The target is a sucrase ferredoxin from Actinomycetota, and the sequence shown may be one domain of the protein. The site is a mostly helical surface that mixes nonpolar side chains with charged ones, and the binder is a 75-residue miniprotein.

Target sequence: MSSSTCSSLARAHHEPLAGTASQAIGYLLIEQPGSWGRHALTESALALDLGARLEDAGEAAGVKVLLTRRPGPHPGVELTRREVVLAHTGPTPWMEVCQLTPPELAVLDPAACAAPVPPGLGTTVTRPRWLVCTHAKRDRCCASLGRPVADTLGALHAEETWETSHLGGHRFAGTMLVLPEGLVYGNLDVATAMEVVTGHLAGQVTVDHLRGRSHLSPLAQVAEVAARRQLGVDRIDGVEVTDQPLQGPEPDGGPVQVAVAAGGRQVQVSIRARRDRRPRPMSCDTEPEIPVLLEVLDLEVVG

Starting binder: MVRVTYEFEIGGQRLAMEFEFDPYEVDLLRFYRRVYAAVRQKAEANGLPDVPDDDVDLVAAKIFLNVRRLAQRLR

Co-folded model of the target and the binder:
């Protein structure tokens, strides 16, 4: 072992996973085999102007645009038709899958994924998607830790498993996004990824690896995980964040309160922001920085 | 039960491991955990008690998939 990676350092510091999922109300997934470069939407075989336009439009709508590919060898080819997934990760999630030509993709509006009503552009899909980050050129931890997960799930769940471009939070690699619910998991290895899949098919989250639901703010993600742990609520739809402050806590300042409904009870979760004492890289090969962590101070059942 | 031998590299050493499995096993998570434990135990027995969990996971995943393919052919 020659040097510490961002993921090994995060684990050595016991960095919490909760609250670390990149916020997105929806996802637009675009099949693109081959290398993704450092910036997938502009450095892959996808046409540069198209990728940039889709990314900009997605950002404006709170929709994350990602590239996908099947697990296995990735020859870089231009596609005459590609699989496109539109997913809404809000409280009533939906997912549609279609096969699009380049002109059809060029006119697609990512904002459709932000709407709670499916647009009817593709076929509604009720089986989940297991999206494992393996974006090597973006971060080596994603590739090295995600590869055995993607290959194993791909062999076991071939129809549902895809590799995806960067999901955020490289230091929590093996990272997986589950659609349409928008559940983001981290610190996965092969066994825990299999547990996540098995649990999800039984209607349950695997709380110990849950970074958060993507439609929630980081603060709300922390509150959801805390309530699930304290009350033993693992059902996917068993928790709702019912109120939160407009502004999160100041680093090293006083706590804020988040209201959560879970397991038929109302809880208040007290959360503060704390600067960690030791700087560390947030992605492999980046300069060290001082992380700001959201810390649960208390959870009170109020109803 | 079927018995096979798998060679693998871990901690800078090339090791060989004999592994028994039931081709009809349906609990794939338990199966994977058995493979993982066997790789860990073999490394420990050969003077490698501190191999990182991620290195064991990578090796175990490769062996698991190969053994599973063999199990499917034997059904």
């Amino acid at each position: 072992m020659s040097s510490s990676t961002c993921s090994s350092l995060a684990r050595a510091h016991h960095e919490p996973l909760a609250g670390t999922a990149s916020q997105a109300i929806g996802y637009l997934l675009i099949e693109q085999p081959g290398s993704w470069g450092r910036h997938a939407l502009t450095e892959s075989a996808l046409a540069l102007d198209l990728g940039a336009r889709l990314e900009d439009a997605g950002e404006a709508a709170g929709v994350k645009v990602l590239l996908t590919r099947r697990p296995g060898p990735h020859p870089g080819v231009e596609l005459t038709r590609r699989e496109v997934v539109l997913a809404h990760t809000g409280p009533t999630p939906w997912m549609e899958v279609c096969q699009l030509t380049p002109p059809e993709l060029a006119v697609l509006d990512p904002a459709a994924c932000a709407a709670p009503v499916p647009p009817g552009l593709g076929t509604t899909v009720t089986r989940p998607r297991w999206l494992v980050c393996t974006h090597a050129k973006r971060d080596r931890c994603c590739a090295s830790l995600g590869r055995p997960v993607a290959d194993t799930l791909g062999a076991l769940h071939a129809e549902e498993t895809w590799e995806t471009s960067h999901l955020g939070g490289h230091r929590f690699a093996g990272t997986m996004l589950v659609l349409p619910e928008g559940l983001v998991y981290g610190n996965l290895d092969v066994a825990t990824a299999m547990e996540v899949v098995t649990g999800h098919l039984a209607g349950q989250v695997t709380v110990d690896h849950l970074r958060g639901r993507s439609h929630l703010s980081p603060l709300a993600q922390v509150a959801e995980v805390a309530a699930r742990r304290q009350l033993g609520v693992d059902r996917i739809d068993g928790v709702e964040v019912t109120d939160q402050p407009l502004q999160g806590p100041e680093p090293d300042g006083g706590p804020v309160q988040v209201a959560v409904a879970a397991g038929g009870r109302q809880v208040q979760v007290s959360i503060r922001a704390r600067r960690d004492r030791r700087p560390r890289p947030m992605s492999c090969d980046t300069e060290p920085e001082i992380p700001v962590l959201l810390e649960v101070l208390d959870l009170e059942v109020v109803g | 039960m079927v018995r096979v031998t798998y060679e693998f590299e871990i901690g800078g050493q090339r090791l060989a491991m004999e592994f028994e499995f039931d081709p009809y096993e349906v609990d794939l998570l338990r199966f994977y955990r058995r493979v993982y434990a066997a790789v860990r135990q073999k490394a420990e027995a050969n003077g490698l008690p501190d191999v990182p969990d991620d290195d064991v996971d990578l090796v175990a995943a490769k062996i698991f998939l190969n053994v599973r393919r063999l199990a499917q052919r034997l059904r």

All structures and effects on binding described here are computed by a model, not measured in a laboratory.

At the start, the binder's first helix faces target residues Val190, Ala191, Met194 and Glu195. Its second helix runs along the target's Leu145, Pro148, Asp151, Thr152 and Leu156, and also meets Arg11, Asp189 and Val190. Each candidate makes one change to the running best binder, initially the starting design, and is compared with it.

## Candidate 1

Binder Arg68, on the second helix, rests against the target's Leu156. What does Arg68→Tyr do?

Prediction: The change is beneficial and is carried forward. Tyr68 keeps the contact with Leu156, which the binder's Phe64 now reaches too. An aromatic ring probably covers this nonpolar side chain better than a flexible, charged arginine does.

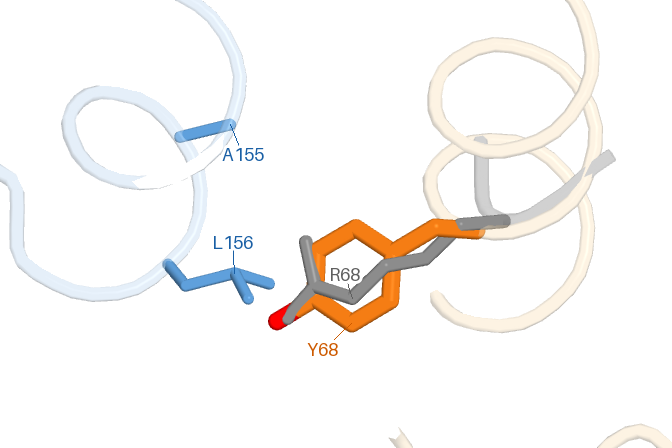
Arg68→Tyr beside Ala155 and Leu156, with the old side chain in gray, the new one in orange and target residues in blue. Throughout, dashed lines are the polar contacts of just the one model drawn; some don't hold up in repeat predictions, and the text doesn't count them.

## Candidate 2

On the same helix, Leu65 lies against target Asp151 and Thr152. Does Leu65→Ile make a difference?

Prediction: It is strongly beneficial, and this candidate becomes the running best. Ile65 keeps both partners and adds target Ala155, while binder Tyr32 gains contact with target Met194. Leucine and isoleucine are the same size, so the gain likely comes from shape, with branching nearer the backbone fitting this spot better.

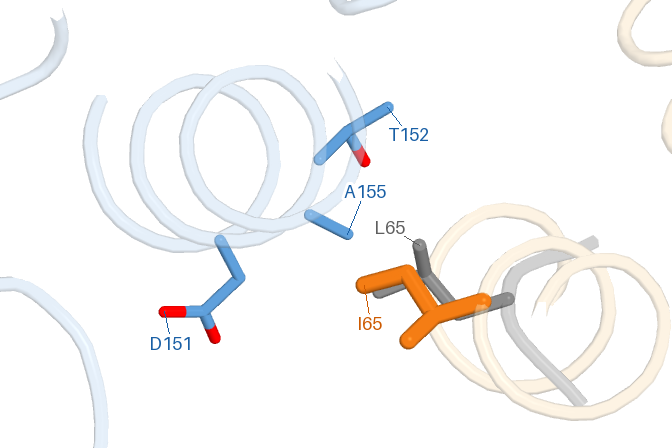
Leu65→Ile with target Asp151, Thr152 and Ala155.

## Candidate 3

Arg33, on the binder's first helix, forms a salt bridge with target Glu195. How does Arg33→His fare?

Prediction: The change is harmful, so arginine stays. His33 loses the salt bridge and only grazes target Ala191. Histidine is shorter and mostly uncharged, which probably makes it a poor partner for the glutamate.

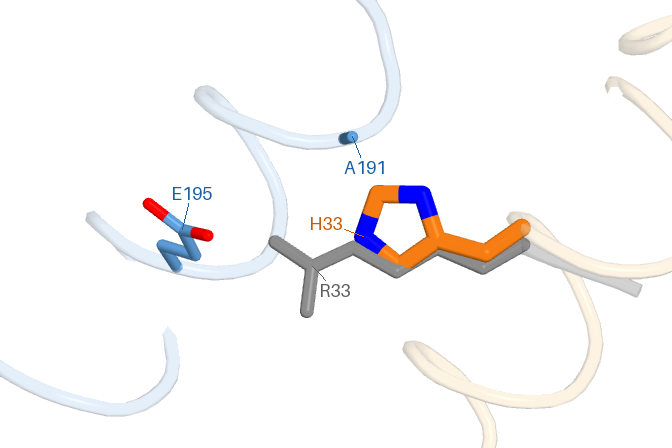
Arg33→His with target Ala191 and Glu195.

## Candidate 4

The binder's Tyr68 sits against target Leu156. What follows from Tyr68→Ala?

Prediction: This is strongly deleterious and is not kept. Ala68 has no lasting contact with the target, and binder Leu29 loses its contact with target Met194. A methyl group seems too short to cover Leu156, which both arginine and tyrosine reach.

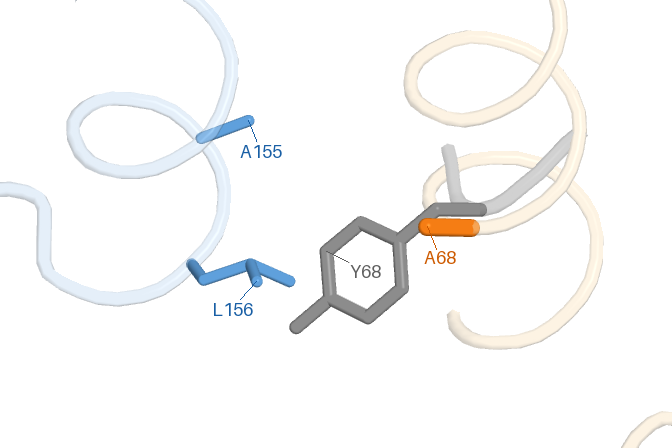
Tyr68→Ala near target Ala155 and Leu156.

## Candidate 5

Binder Ile65 touches the target's Asp151, Thr152 and Ala155. What is the effect of Ile65→Gln?

Prediction: Glutamine is very harmful here, and isoleucine remains. Gln65 still meets Asp151 and Thr152, even forming a hydrogen bond to the threonine, but it loses Ala155. The new bond apparently cannot repay the loss of a close nonpolar fit and the cost of taking an amide out of water.

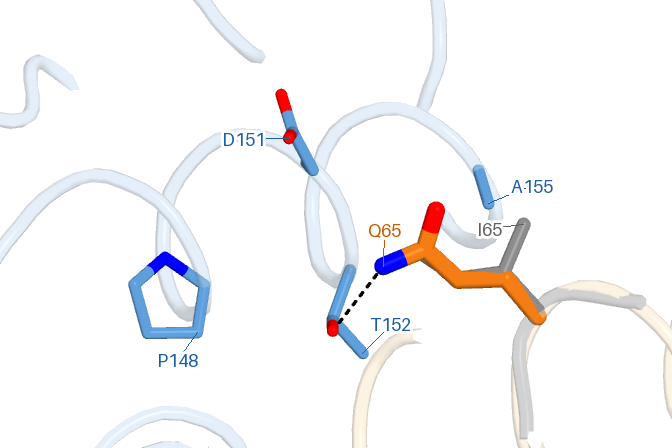
Ile65→Gln among target Pro148, Asp151, Thr152 and Ala155.

## Candidate 6

Phe64, on the binder's second helix, lies across target Thr152 and Leu156. What happens with Phe64→Ile?

Prediction: The change is strongly deleterious and is dropped. The model cannot place this binder on the target with confidence, so there are no new contacts to read. Isoleucine, though also nonpolar, may lack the reach and flat face of the ring.

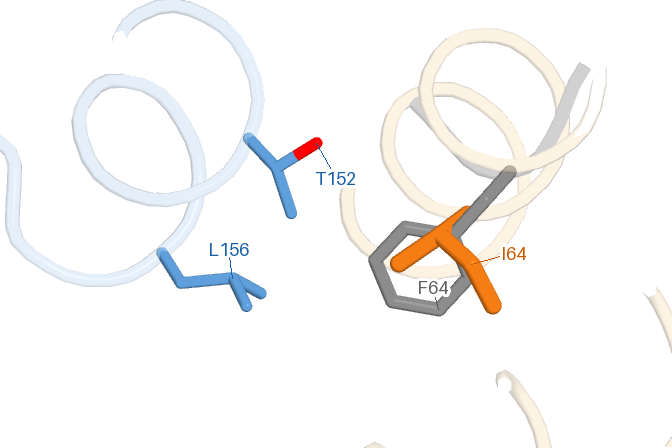
Phe64→Ile with target Thr152 and Leu156.

## Candidate 7

Asp54, early in the binder's second helix, contacts target Leu145. How does Asp54→Tyr compare?

Prediction: It is very harmful, so aspartate is retained. Tyr54 also touches Leu145, and the contacts alone do not explain the loss. Charge may matter, since Asp54 pairs with target Arg11 in the starting design and a neutral tyrosine cannot form that salt bridge.

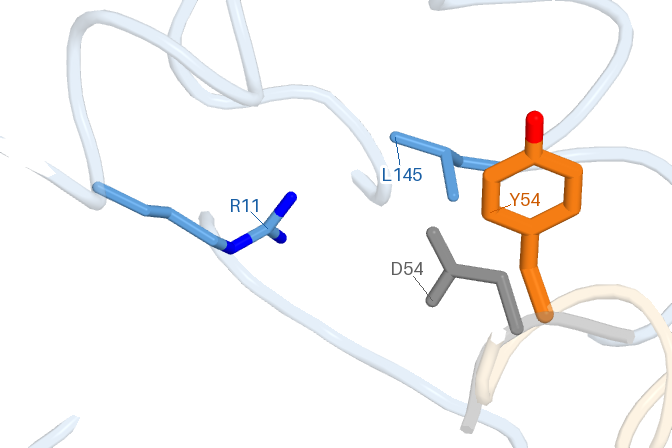
Asp54→Tyr beside target Arg11 and Leu145.

## Candidate 8

From the binder's first helix, Tyr32 meets target Val190, Ala191 and Met194. What does Tyr32→Phe bring?

Prediction: The effect is neutral, and the running best keeps tyrosine. Phe32 touches the same nonpolar residues, which suggests that the ring does the work and the hydroxyl adds little.

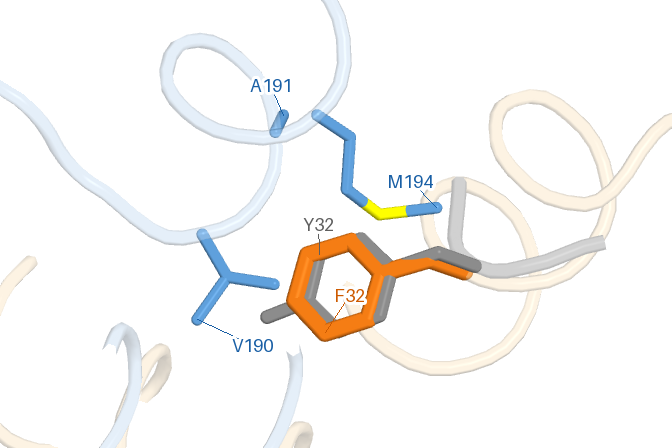
Tyr32→Phe with target Val190, Ala191 and Met194.

## Candidate 9

Arg69, on the binder's second helix, only brushes target Ala155. Does Arg69→Leu alter binding?

Prediction: The change is harmless but brings no gain, and it is not adopted. Leu69 makes no consistent contact with the target. The position probably lies at the rim of the interface, where removing a charge costs little.

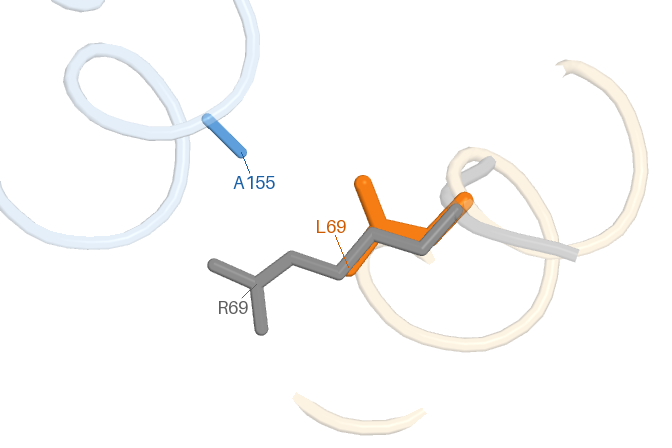
Arg69→Leu near target Ala155.

## Candidate 10

Binder Ala61, on the second helix, sits against target Pro148. What comes of Ala61→Leu?

Prediction: Leucine is strongly deleterious, so alanine stays. No reliable bound arrangement emerges for this candidate. A plausible reason is that the two proteins approach closely here, leaving little room for a larger side chain.

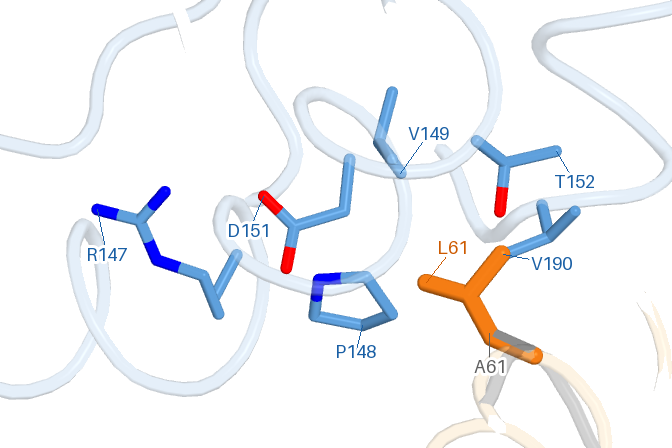
Ala61→Leu laid onto the earlier design's pose, with target Arg147, Pro148, Val149, Asp151, Thr152 and Val190.

## Candidate 11

Asp57, on the binder's second helix, touches target Val190 and hydrogen-bonds to its backbone, while lying near the like charge of target Asp189. How does Asp57→Arg turn out?

Prediction: Reversing the charge is very harmful, and the change is discarded. The binder's placement becomes uncertain. Arginine might attract Asp189, but it is bulkier and cannot accept a backbone hydrogen bond as aspartate can, which likely matters more.

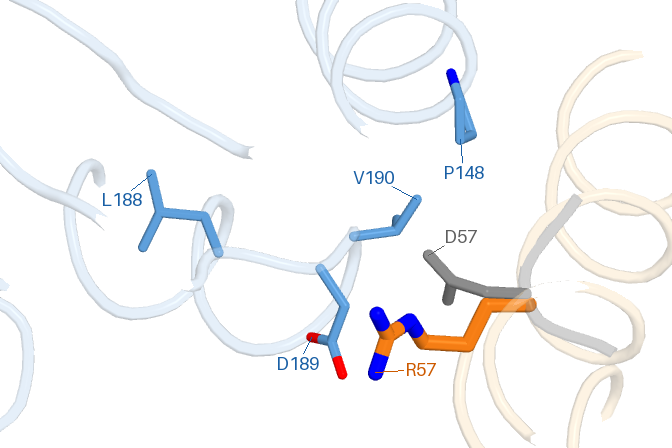
Asp57→Arg laid onto the earlier design's pose, with target Pro148, Leu188, Asp189 and Val190.

## Candidate 12

The binder's Ala61 has target Pro148 as its partner. What does Ala61→Tyr do?

Prediction: The change is deleterious and is left behind. Tyr61 touches Pro148 and adds target Asp151, but binder Asp57 loses both its hydrogen bond and its packing with target Val190. The ring may prop the helix away from the target. Crowding fits both replacements at this position, though size alone does not explain why leucine fares worse.

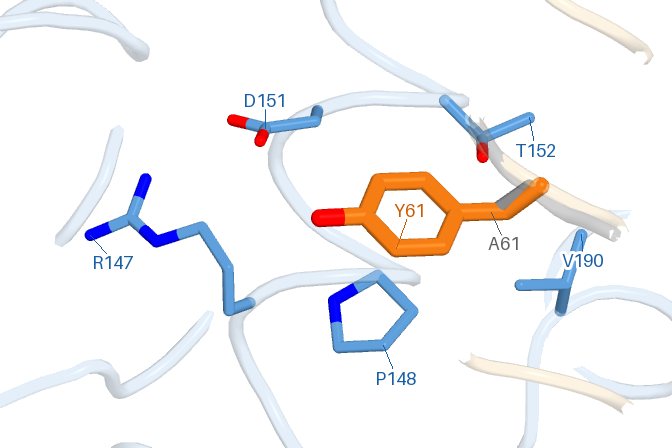
Ala61→Tyr among target Arg147, Pro148, Asp151, Thr152 and Val190.

## Candidate 13

Binder Arg33 pairs with the oppositely charged target Glu195. What is the result of Arg33→Met?

Prediction: Methionine is harmful, and the running best stands. Like histidine, it gives up the salt bridge and makes only glancing contact with target Ala191. A long side chain seems insufficient without the positive charge.

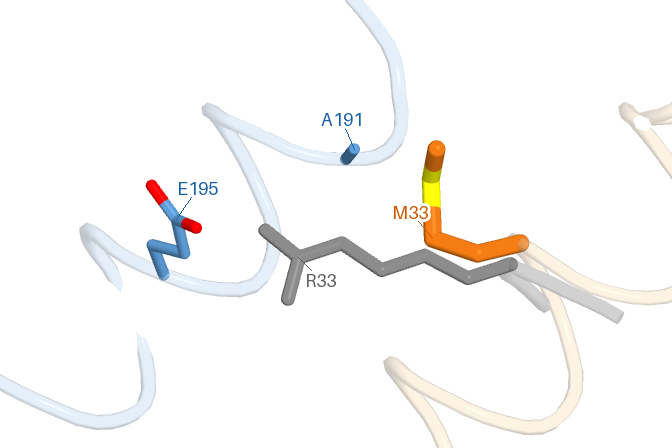
Arg33→Met with target Ala191 and Glu195.

## Candidate 14

The binder's Arg69 is in faint contact with target Ala155. How does Arg69→Met fare?

Prediction: This change is neutral and is not carried forward. Met69 does settle against Ala155, but a small contact at the edge of the site apparently adds little.

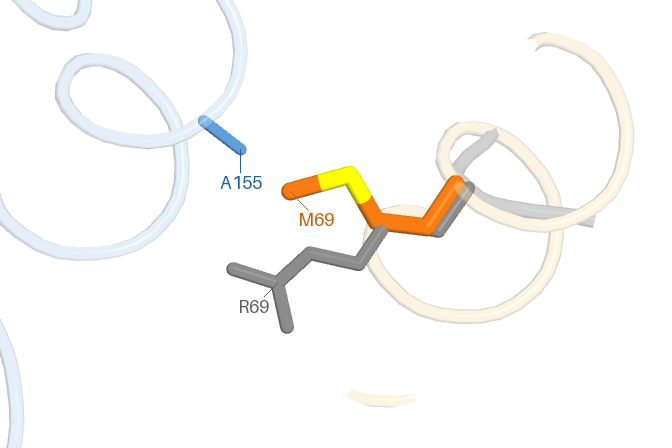
Arg69→Met beside target Ala155.

## Candidate 15

Leu29, on the binder's first helix, rests on target Ala191, Met194 and Glu195. What follows from Leu29→Ile?

Prediction: The swap is neutral, so leucine remains. Ile29 keeps Met194 and Glu195 but loses Ala191, which binder Arg33 now touches. These small shifts may offset each other.

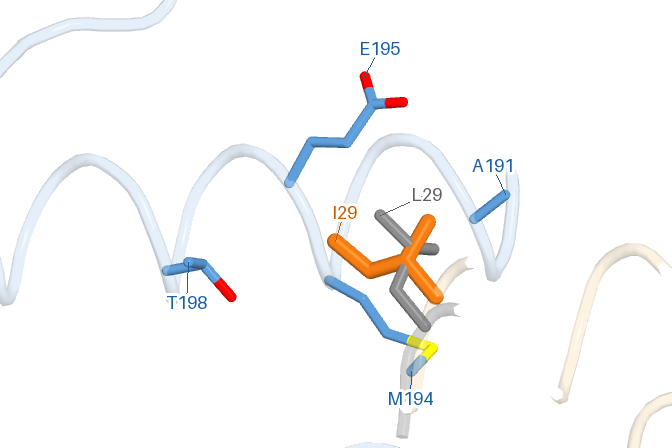
Leu29→Ile with target Ala191, Met194, Glu195 and Thr198.

## Candidate 16

Leu58, on the binder's second helix, lies against target Pro148. What is the effect of Leu58→Ala?

Prediction: The change is helpful and joins the running best. Ala58 hardly reaches Pro148, so its contacts do not explain the gain. Perhaps the smaller side chain eases crowding, or alanine's preference for helices steadies the binder.

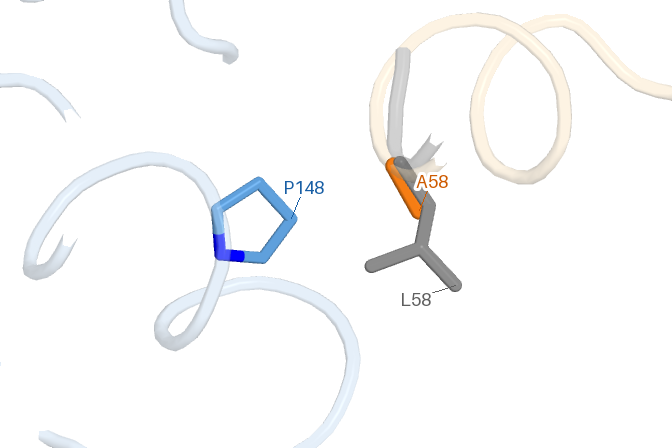
Leu58→Ala beside target Pro148.

## Which design is best overall?

Candidate 16 ranks highest. It carries Leu58→Ala + Leu65→Ile + Arg68→Tyr, a combination predicted to be strongly beneficial relative to the start, and its interface is modelled with confidence.

Final binder: MVRVTYEFEIGGQRLAMEFEFDPYEVDLLRFYRRVYAAVRQKAEANGLPDVPDDDVDAVAAKIFINVYRLAQRLR

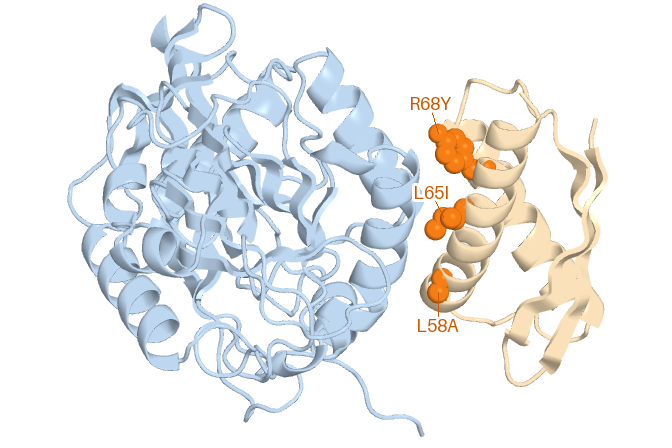
The whole final complex, with the target in pale blue, the binder in pale orange and the side chains that differ from the start as orange spheres.

## What does this target want from a binder?

On the binder's second helix, the predictions favor well-fitted, largely nonpolar side chains over the target's Thr152, Ala155 and Leu156: phenylalanine at 64, isoleucine at 65 and tyrosine at 68. Near target Pro148 they favor small ones, with alanine at binder positions 58 and 61. Aspartate is preferred at binder position 54, which pairs with target Arg11 in the final model, and at 57, which hydrogen-bonds to the backbone of target Val190 despite the nearby Asp189.

On the first helix, they favor Arg33 opposite target Glu195, an aromatic ring at 32, and leucine or isoleucine at 29 against target Met194. Binder position 69, at the rim, tolerates arginine, leucine or methionine.

The predictions argue against bulk at 61, trading the rings at 64 and 68 for smaller side chains, a polar amide at 65, losing the positive charge at 33, and exchanging either aspartate for a large residue of different charge.